# Substitutions in a minibinder against Asl7176

The target is the Asl7176 protein from Cyanophyceae (cyanobacteria), or possibly one domain of it. The binder is an 82-residue minibinder.

Target sequence: MKVQFKIVVSSPPNEDNLNSLKSAASRLTNNRNSIKVKFKQEGKYYALITDFTMKNAAQYKVVDEIDKEFKFWISNFENYEDSIMSFPK

Starting binder sequence: PDAVAERIEAIVKDFFEARGWVPDVEVRRASPDEPYTYNIDVPATRIEDGELYRRLSRLTVDTAGDLEASVLAKLEARPTLQ

In silico complex, binder last:
Amino acid sequence: MKVQFKIVVSSPPNEDNLNSLKSAASRLTNNRNSIKVKFKQEGKYYALITDFTMKNAAQYKVVDEIDKEFKFWISNFENYEDSIMSFPK
Amino acid sequence: PDAVAERIEAIVKDFFEARGWVPDVEVRRASPDEPYTYNIDVPATRIEDGELYRRLSRLTVDTAGDLEASVLAKLEARPTLQ
């Protein structure tokens, strides 16, 4: 199952932010080689986009696992605004 | 029961629902010693053309002035996710 996770922050992410994102993806993925991380500036905001794979499961079970990581991620980002999770085909 | 928190929850819920989200609004005072500062977490779900989207929005609002205006200003300043 492919997972995309986008975090939106109001200031440029630092190396600790990027390492936290990679660590979260590493704890969730079934294949560390599937992890792709992109950075994108969107106006006055900054987006960190992580793609990775997880073992096939019902989507709501995957959501529950990722929601636990969301709470951890929020605590690591002082400038956190929003995030969105999607499931590319 | 916190009447301010209930009012914030209603405003936030209406805002997300008007945009197609099903929110689960969580409102808490930032600290027992800060009577006007509230932290708001909004886990929300939307299904669009059979595709699932999951969102977690976080806001902090200061309610010392106009409560509704302060909450709406924070909501309207949020970045739009594609």

The site centers on the target's C-terminal strand, Glu81 to Ser86, and an adjacent helix bearing Val63, Asp67, Phe70 and Ile74. In the starting design, the binder's fourth strand pairs with that target strand through backbone hydrogen bonds, while its C-terminal loop lies near the target's Val8 and Tyr45.

All structures and outcomes here are predictions from a structural model, plausible but not checked by experiment. Each trial alters the current lead, initially the starting design, and is compared with it.

## Trial 1: R58W/L81I

With R58W/L81I, the binder is predicted to bind far more weakly. In the current lead, Arg58 rests against the target's Ile74 and Tyr80 and pairs with the Glu81 backbone, while the binder's Leu81 contacts Val8 and Asp82 to Ile84 of the target. The variant has no reliably modelled placement. A rigid indole or a β-branched isoleucine might fit poorly, but their effects cannot be separated, and neither is kept.

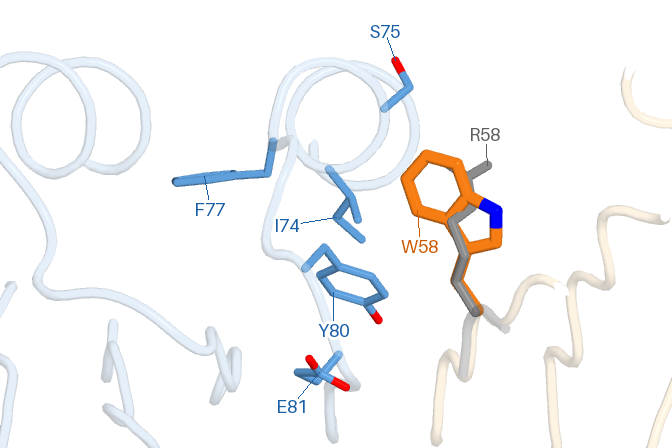
R58W near the target's Ile74, Tyr80 and Glu81, with the old side chain in gray, the new one in orange and target residues in blue. These views use one predicted model apiece and draw its polar contacts as dashes; the discussion ignores those that don't recur across predictions.

## Trial 2: S57F

S57F leaves predicted binding about the same. The binder's Ser57 hydrogen-bonds to the target's Asp82, whereas phenylalanine simply lies against it. Elsewhere, the binder's Thr80 gains contact with the target's Val8, and its Ala77 loses a backbone hydrogen bond to the target's Tyr45. These changes may offset one another, and serine stays.

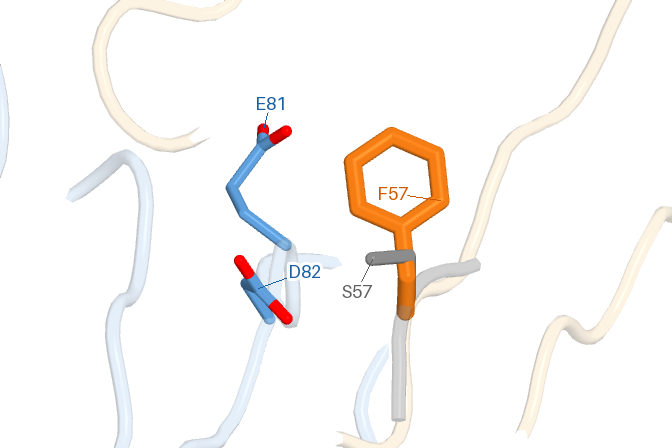
S57F beside the target's Glu81 and Asp82.

## Trial 3: R54F/R78F

The R54F/R78F variant is predicted to bind much more weakly. The binder's Arg54 forms a salt bridge with the target's Asp67 and contacts Val63 and Met85, while its Arg78 bridges to the target's Glu81 and Asp82. Phenylalanine cannot pair with these acids, which may be why the model finds no convincing complex. The effect cannot be assigned to either position, and both arginines remain.

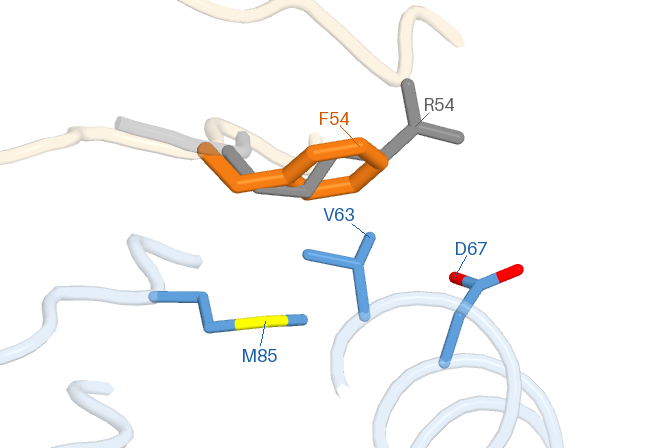
R54F among the target's Val63, Asp67 and Met85.

## Trial 4: E51F

Predicted binding is essentially unchanged by E51F. The binder's Glu51 gives up a salt bridge with the target's Lys89, and the new ring only grazes Phe87 and Lys89. The hydrogen bond from the binder's Ala77 to the target's Tyr45 also disappears. The salt bridge seems dispensable, as exposed ion pairs often are, but the substitution is not adopted.

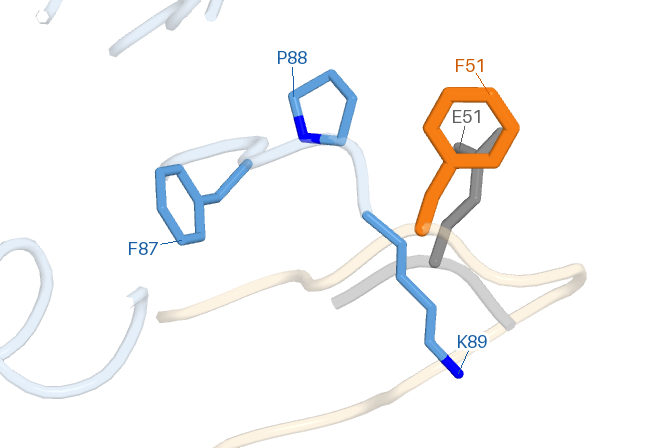
E51F near the target's Phe87, Pro88 and Lys89.

## Trial 5: S57H

S57H is predicted to make the binder bind far more weakly. It replaces the hydroxyl that hydrogen-bonds to the target's Asp82, and the resulting complex cannot be modelled with confidence. Since phenylalanine is tolerated here, neither bulk nor loss of that bond accounts for the result, which remains unexplained. Ser57 is retained.

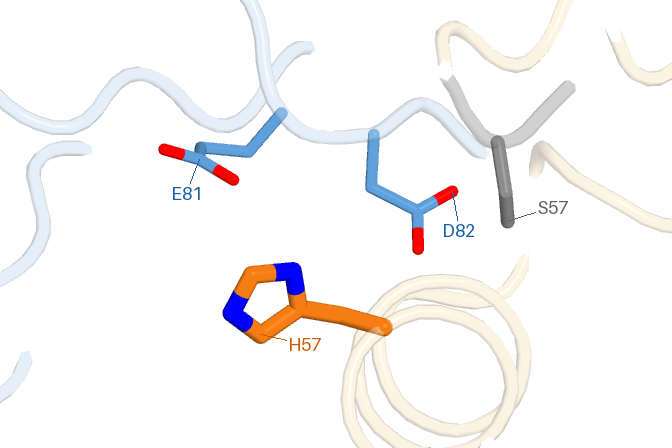
S57H overlaid on the current lead's pose, beside the target's Glu81 and Asp82.

## Trial 6: A77S

With A77S, the binder is predicted to bind more tightly. Ala77, in its second helix, makes a backbone hydrogen bond to the target's Tyr45, whereas serine only brushes that residue. The contacts therefore do not explain the gain, although a small polar side chain may suit this position near the helix end. The variant becomes the current lead.

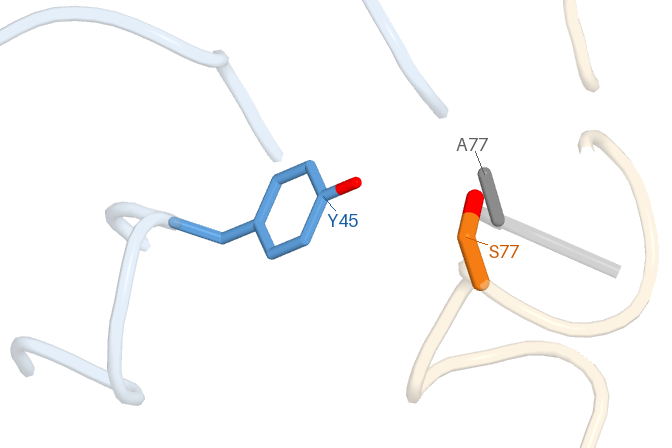
A77S next to the target's Tyr45.

## Trial 7: R19K/L56M

R19K/L56M makes little difference to predicted binding. Position 19, in the binder's first helix, has no persistent target contact with either residue. Met56, like leucine, sits against the target's Phe70 and Ile74 and keeps the backbone hydrogen bonds to Tyr80 and Ser83; it also reaches Lys71. The binder's Thr80 gains contact with the target's Val8. The hydrophobic patch appears to accept either side chain at 56, and the current lead stands.

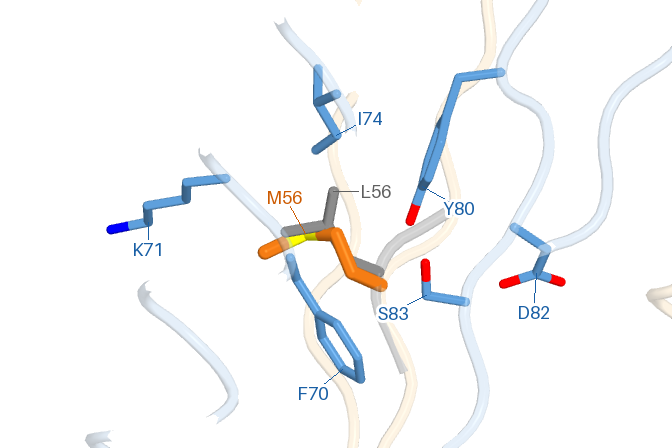
L56M with the target's Phe70, Lys71, Ile74, Tyr80 and Ser83.

## Trial 8: R54E

The binder carrying R54E is predicted to bind far more weakly. Arg54 lays its aliphatic stem against the target's Val63 and Met85 and ends in a salt bridge with Asp67. Glutamate is shorter and would bring like charge toward Asp67, and the model yields no dependable pose. Together with trial 3, this suggests that the position needs a long, positively charged side chain. Arg54 stays.

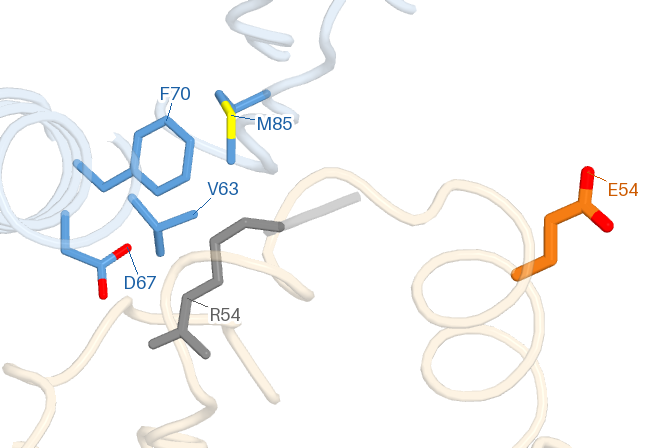
R54E overlaid on the current lead's pose, with the target's Val63, Asp67, Phe70 and Met85.

## Trial 9: S57Y

S57Y gives a binder that is predicted to bind more weakly. Tyrosine leans against the target's Asp82 in place of serine's hydrogen bond. Phenylalanine makes the same exchange without penalty, albeit before A77S, so these contacts alone do not explain the decline. The substitution is discarded.

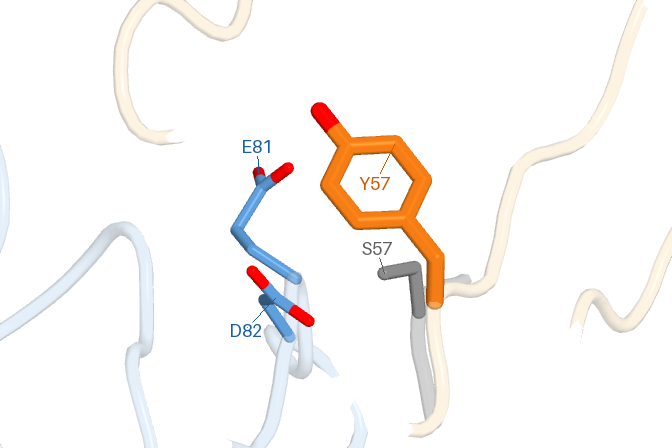
S57Y beside the target's Glu81 and Asp82.

## Trial 10: E51L/L56M

Together, E51L and L56M are predicted to make the binder bind more tightly. Position 51 trades its contact and salt bridge with the target's Lys89 for nonpolar contact with Phe87, while Met56 preserves leucine's contacts with the target's Phe70 and Ile74 and its backbone bonds. The binder's Tyr53 also gains the target's Phe87, as Leu52 loses that contact and Arg54 loses the target's Met85.

The neutral result of trial 7, which includes L56M, hints that Leu51 matters more, but E51L is not tested alone. Both substitutions enter the current lead.

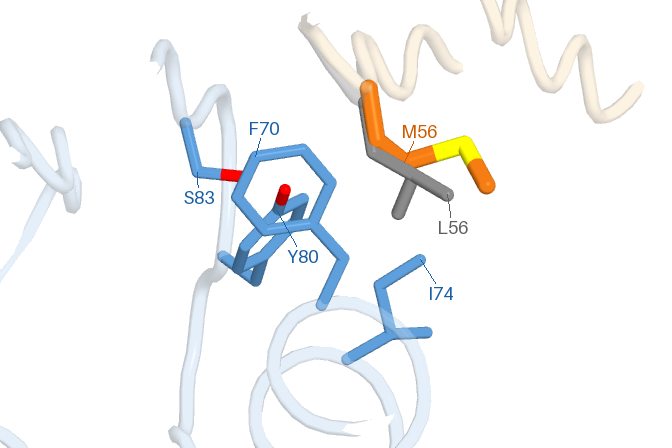
L56M with the target's Phe70, Ile74, Tyr80 and Ser83.

## Trial 11: M56V/R58Q

The M56V/R58Q variant is predicted to bind much more weakly. Val56 keeps its backbone hydrogen bonds but no longer reaches the target's Phe70 and Ile74. Gln58 retains arginine's contact with the target's Tyr80 and backbone pairing with Glu81, though it lacks the charge. The binder's Leu51 and Tyr53 also lose the target's Phe87. Leaving the hydrophobic patch uncovered is a plausible cause, but a contribution from R58Q cannot be excluded. Neither is kept.

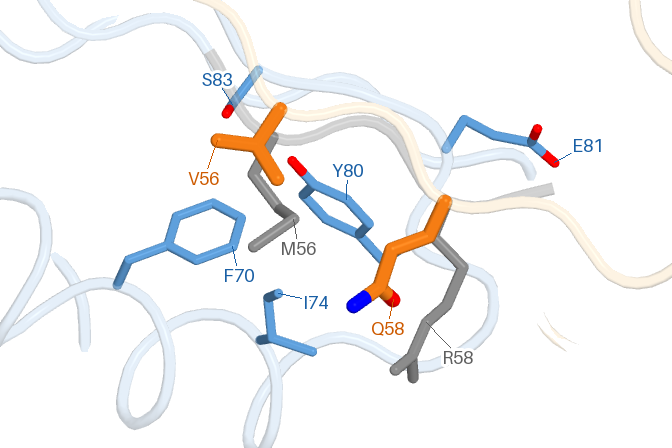
M56V and R58Q with the target's Phe70, Ile74, Tyr80, Glu81 and Ser83.

## Trial 12: V4T

V4T has no appreciable effect on predicted binding. Neither valine nor the similarly shaped threonine makes lasting target contact from the binder's first helix. The binder's Arg58 picks up contact with the target's Ile74, without evident benefit, and Val4 remains.

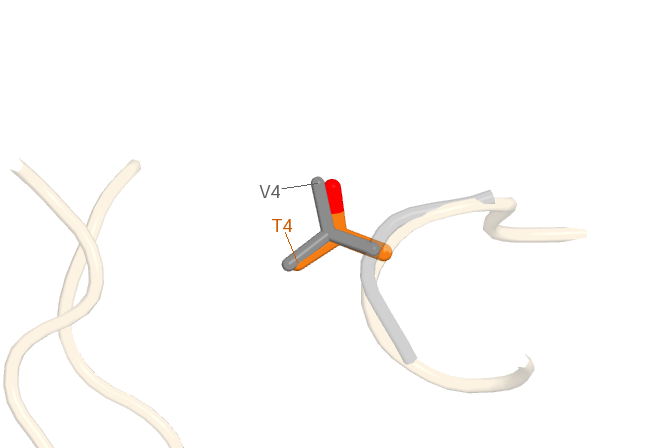
V4T, with no target residue near enough to be drawn.

## Trial 13: L52P

With L52P, the binder is predicted to bind more tightly. In the current lead, Leu52 contacts only the target's Val63, whereas proline nestles among Ala58, Val63 and Phe87. The binder's Leu51 also gains the target's Met1, Arg58 gains the target's Ile74, and Arg78 forms a salt bridge with the target's Asp82.

Proline often disrupts strands because it lacks an amide hydrogen, but the strand pairing with the target lies further along, at binder positions 54, 56 and 58. Its compact ring may fit this nonpolar corner while stiffening the backbone. The variant becomes the current lead.

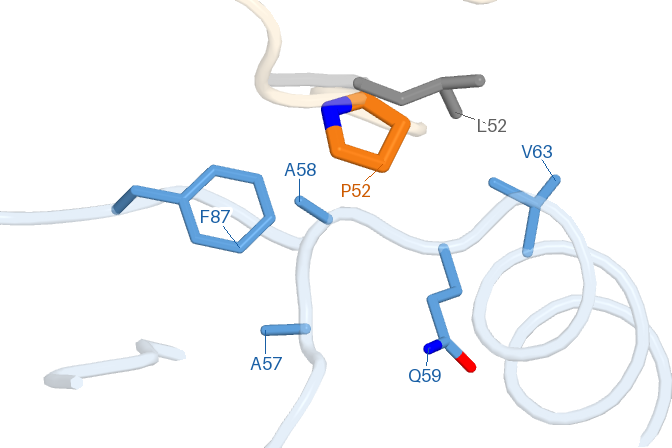
L52P among the target's Ala57, Ala58, Gln59, Val63 and Phe87.

## Trial 14: S57K

S57K is predicted to make the binder bind more weakly. Lysine replaces serine's hydrogen bond with a salt bridge to the target's Asp82, but neighboring interactions shift. The binder's Arg55 loses contact with the target's Ile84, and its Arg78 and Thr80 lose hydrogen bonds to the target's Glu81 backbone and Asp82, respectively.

New contacts from the binder's Pro52, Arg78 and Leu81 to the target's Gln59, Tyr45 and Lys6 apparently do not compensate. Asp82 already pairs with binder arginines, so another cation may compete with them. Ser57 stays.

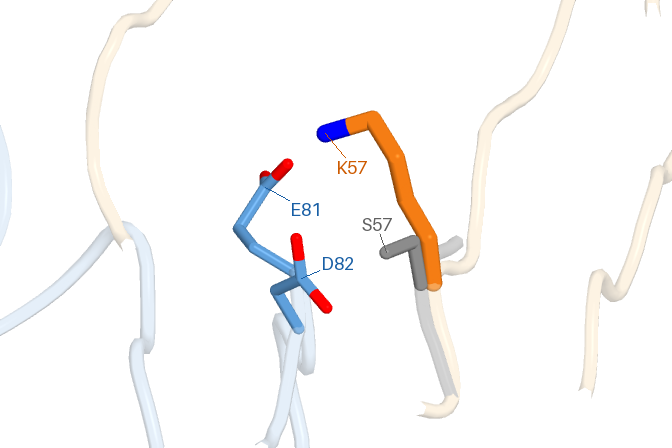
S57K beside the target's Glu81 and Asp82.

## Trial 15: R55Y/T80Y

The binder with R55Y/T80Y is predicted to bind far more weakly. Tyr55 exchanges arginine's salt bridge to the target's Asp82 for a hydrogen bond and loses Ile84. At binder position 80, threonine hydrogen-bonds to the target's Asp82 and touches Ile84; tyrosine bonds to Asp82 through the backbone and spreads over Lys6, Val8, Ser83 and Ile84.

The binder's Pro79 gains contacts too, but Leu51, Arg58 and Arg78 lose theirs with the target's Met1, Ile74 and Glu81, respectively. Lost charge pairing or a shift caused by the bulky rings could be responsible. Neither substitution is carried forward.

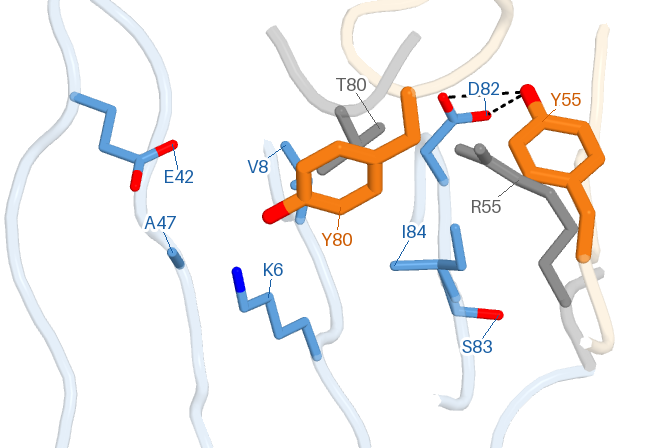
R55Y and T80Y with the target's Lys6, Val8, Asp82, Ser83 and Ile84.

## Trial 16: L51M

With L51M, the binder is predicted to bind more weakly. Leu51 contacts the target's Met1, Ala58 and Phe87; methionine keeps Met1 and Phe87 but exchanges Ala58 for the polar Gln59. Leucine's branched shape may fit better than a flexible chain, and the neutral E51F result also suggests that hydrophobicity alone is insufficient. Leu51 is retained.

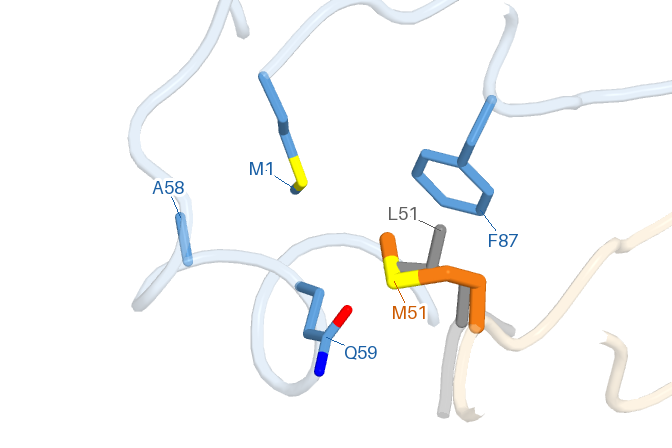
L51M among the target's Met1, Ala58, Gln59 and Phe87.

## Trial 17: D41M/R58K

Predicted binding stays about level with D41M/R58K. Asp41, in the binder's third strand, only skims the target's Ile74, whereas methionine settles against it. Lys58 loses that same target residue but keeps Tyr80 and the backbone pairing with Glu81. One contact may substitute for the other, and the current lead is unchanged.

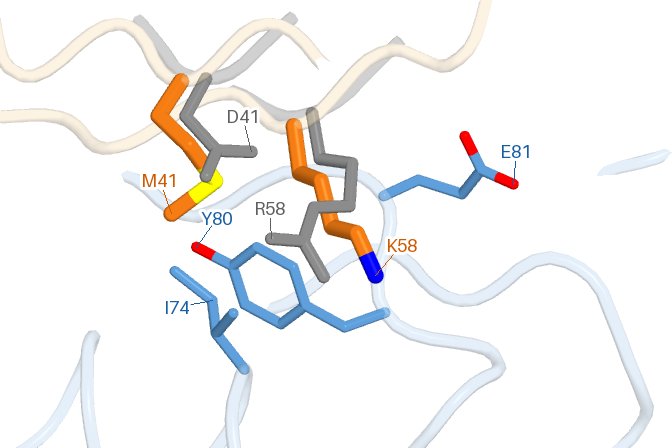
D41M and R58K near the target's Ile74, Tyr80 and Glu81.

## Trial 18: R78E

R78E leaves predicted binding much as it was. The binder loses Arg78's salt bridges to the target's Glu81 and Asp82 and its hydrogen bond to the Glu81 backbone, and places like charge near Glu81. This tolerance suggests that these loop interactions contribute little, and that R54F may be the more damaging substitution in trial 3. The variant is not adopted.

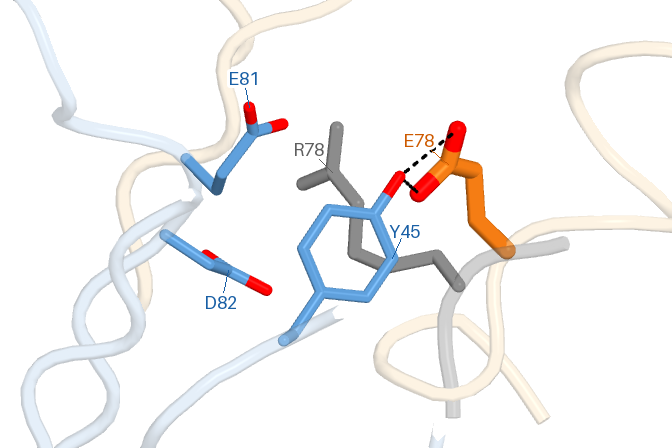
R78E near the target's Tyr45, Glu81 and Asp82.

## Trial 19: L51A/S57G

The L51A/S57G variant is predicted to bind far more weakly. Alanine removes most of the side chain that contacts the target's Met1, Ala58 and Phe87, while glycine removes the hydroxyl bonded to the target's Asp82 and may loosen the binder's strand. No credible complex emerges, so either or both could be responsible. Neither is kept.

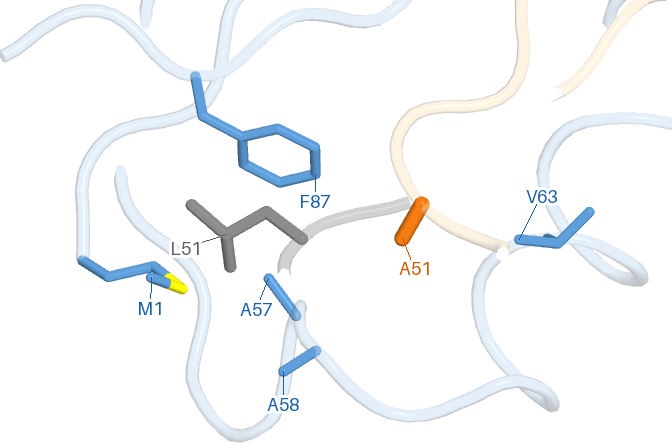
L51A overlaid on the current lead's pose, with the target's Met1, Ala57, Ala58, Val63 and Phe87.

## Final design

The best design overall is the trial 13 variant, carrying E51L/L52P/L56M/A77S. It is predicted to bind far more tightly than the starting design, and its interface is modelled with confidence.

Final binder sequence: PDAVAERIEAIVKDFFEARGWVPDVEVRRASPDEPYTYNIDVPATRIEDGLPYRRMSRLTVDTAGDLEASVLAKLESRPTLQ

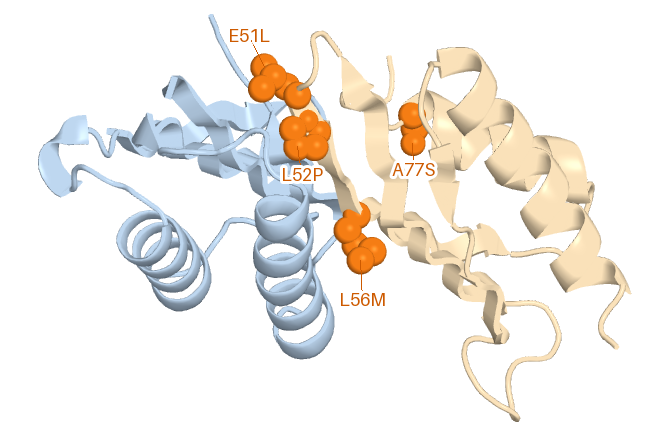
The final complex, with the target in pale blue, the binder in pale orange and side chains that differ from the start as orange spheres.

## What the target wants from a binder

The predictions favor a binder strand that pairs through positions 54, 56 and 58 with the backbone of the target's Met85, Ser83 and Glu81. They favor arginine at 54, reaching the target's Asp67, and leucine or methionine at 56, covering the target's Phe70 and Ile74. At the start of the strand, Leu51 and Pro52 suit the nonpolar surface formed by the target's Met1, Ala58, Val63 and Phe87, with the binder's Tyr53 alongside.

Around the target's Asp82, the predictions support keeping the binder's Arg55, Ser57 and Thr80. At 57, phenylalanine is tolerated, but histidine, tyrosine and lysine are disfavored. Position 58 appears to accept arginine or, alongside Met41, lysine. Serine is preferred to alanine at 77 for unclear reasons, and the charge at 78 seems to matter little.

The predictions argue against an acid at 54 and methionine at 51. On less direct evidence from paired substitutions, they also discourage shortening 51 or 56 and placing aromatic rings at 54, 55, 58 or 80. An added salt bridge or a broader contact does not by itself improve predicted binding, particularly when neighboring interactions are displaced.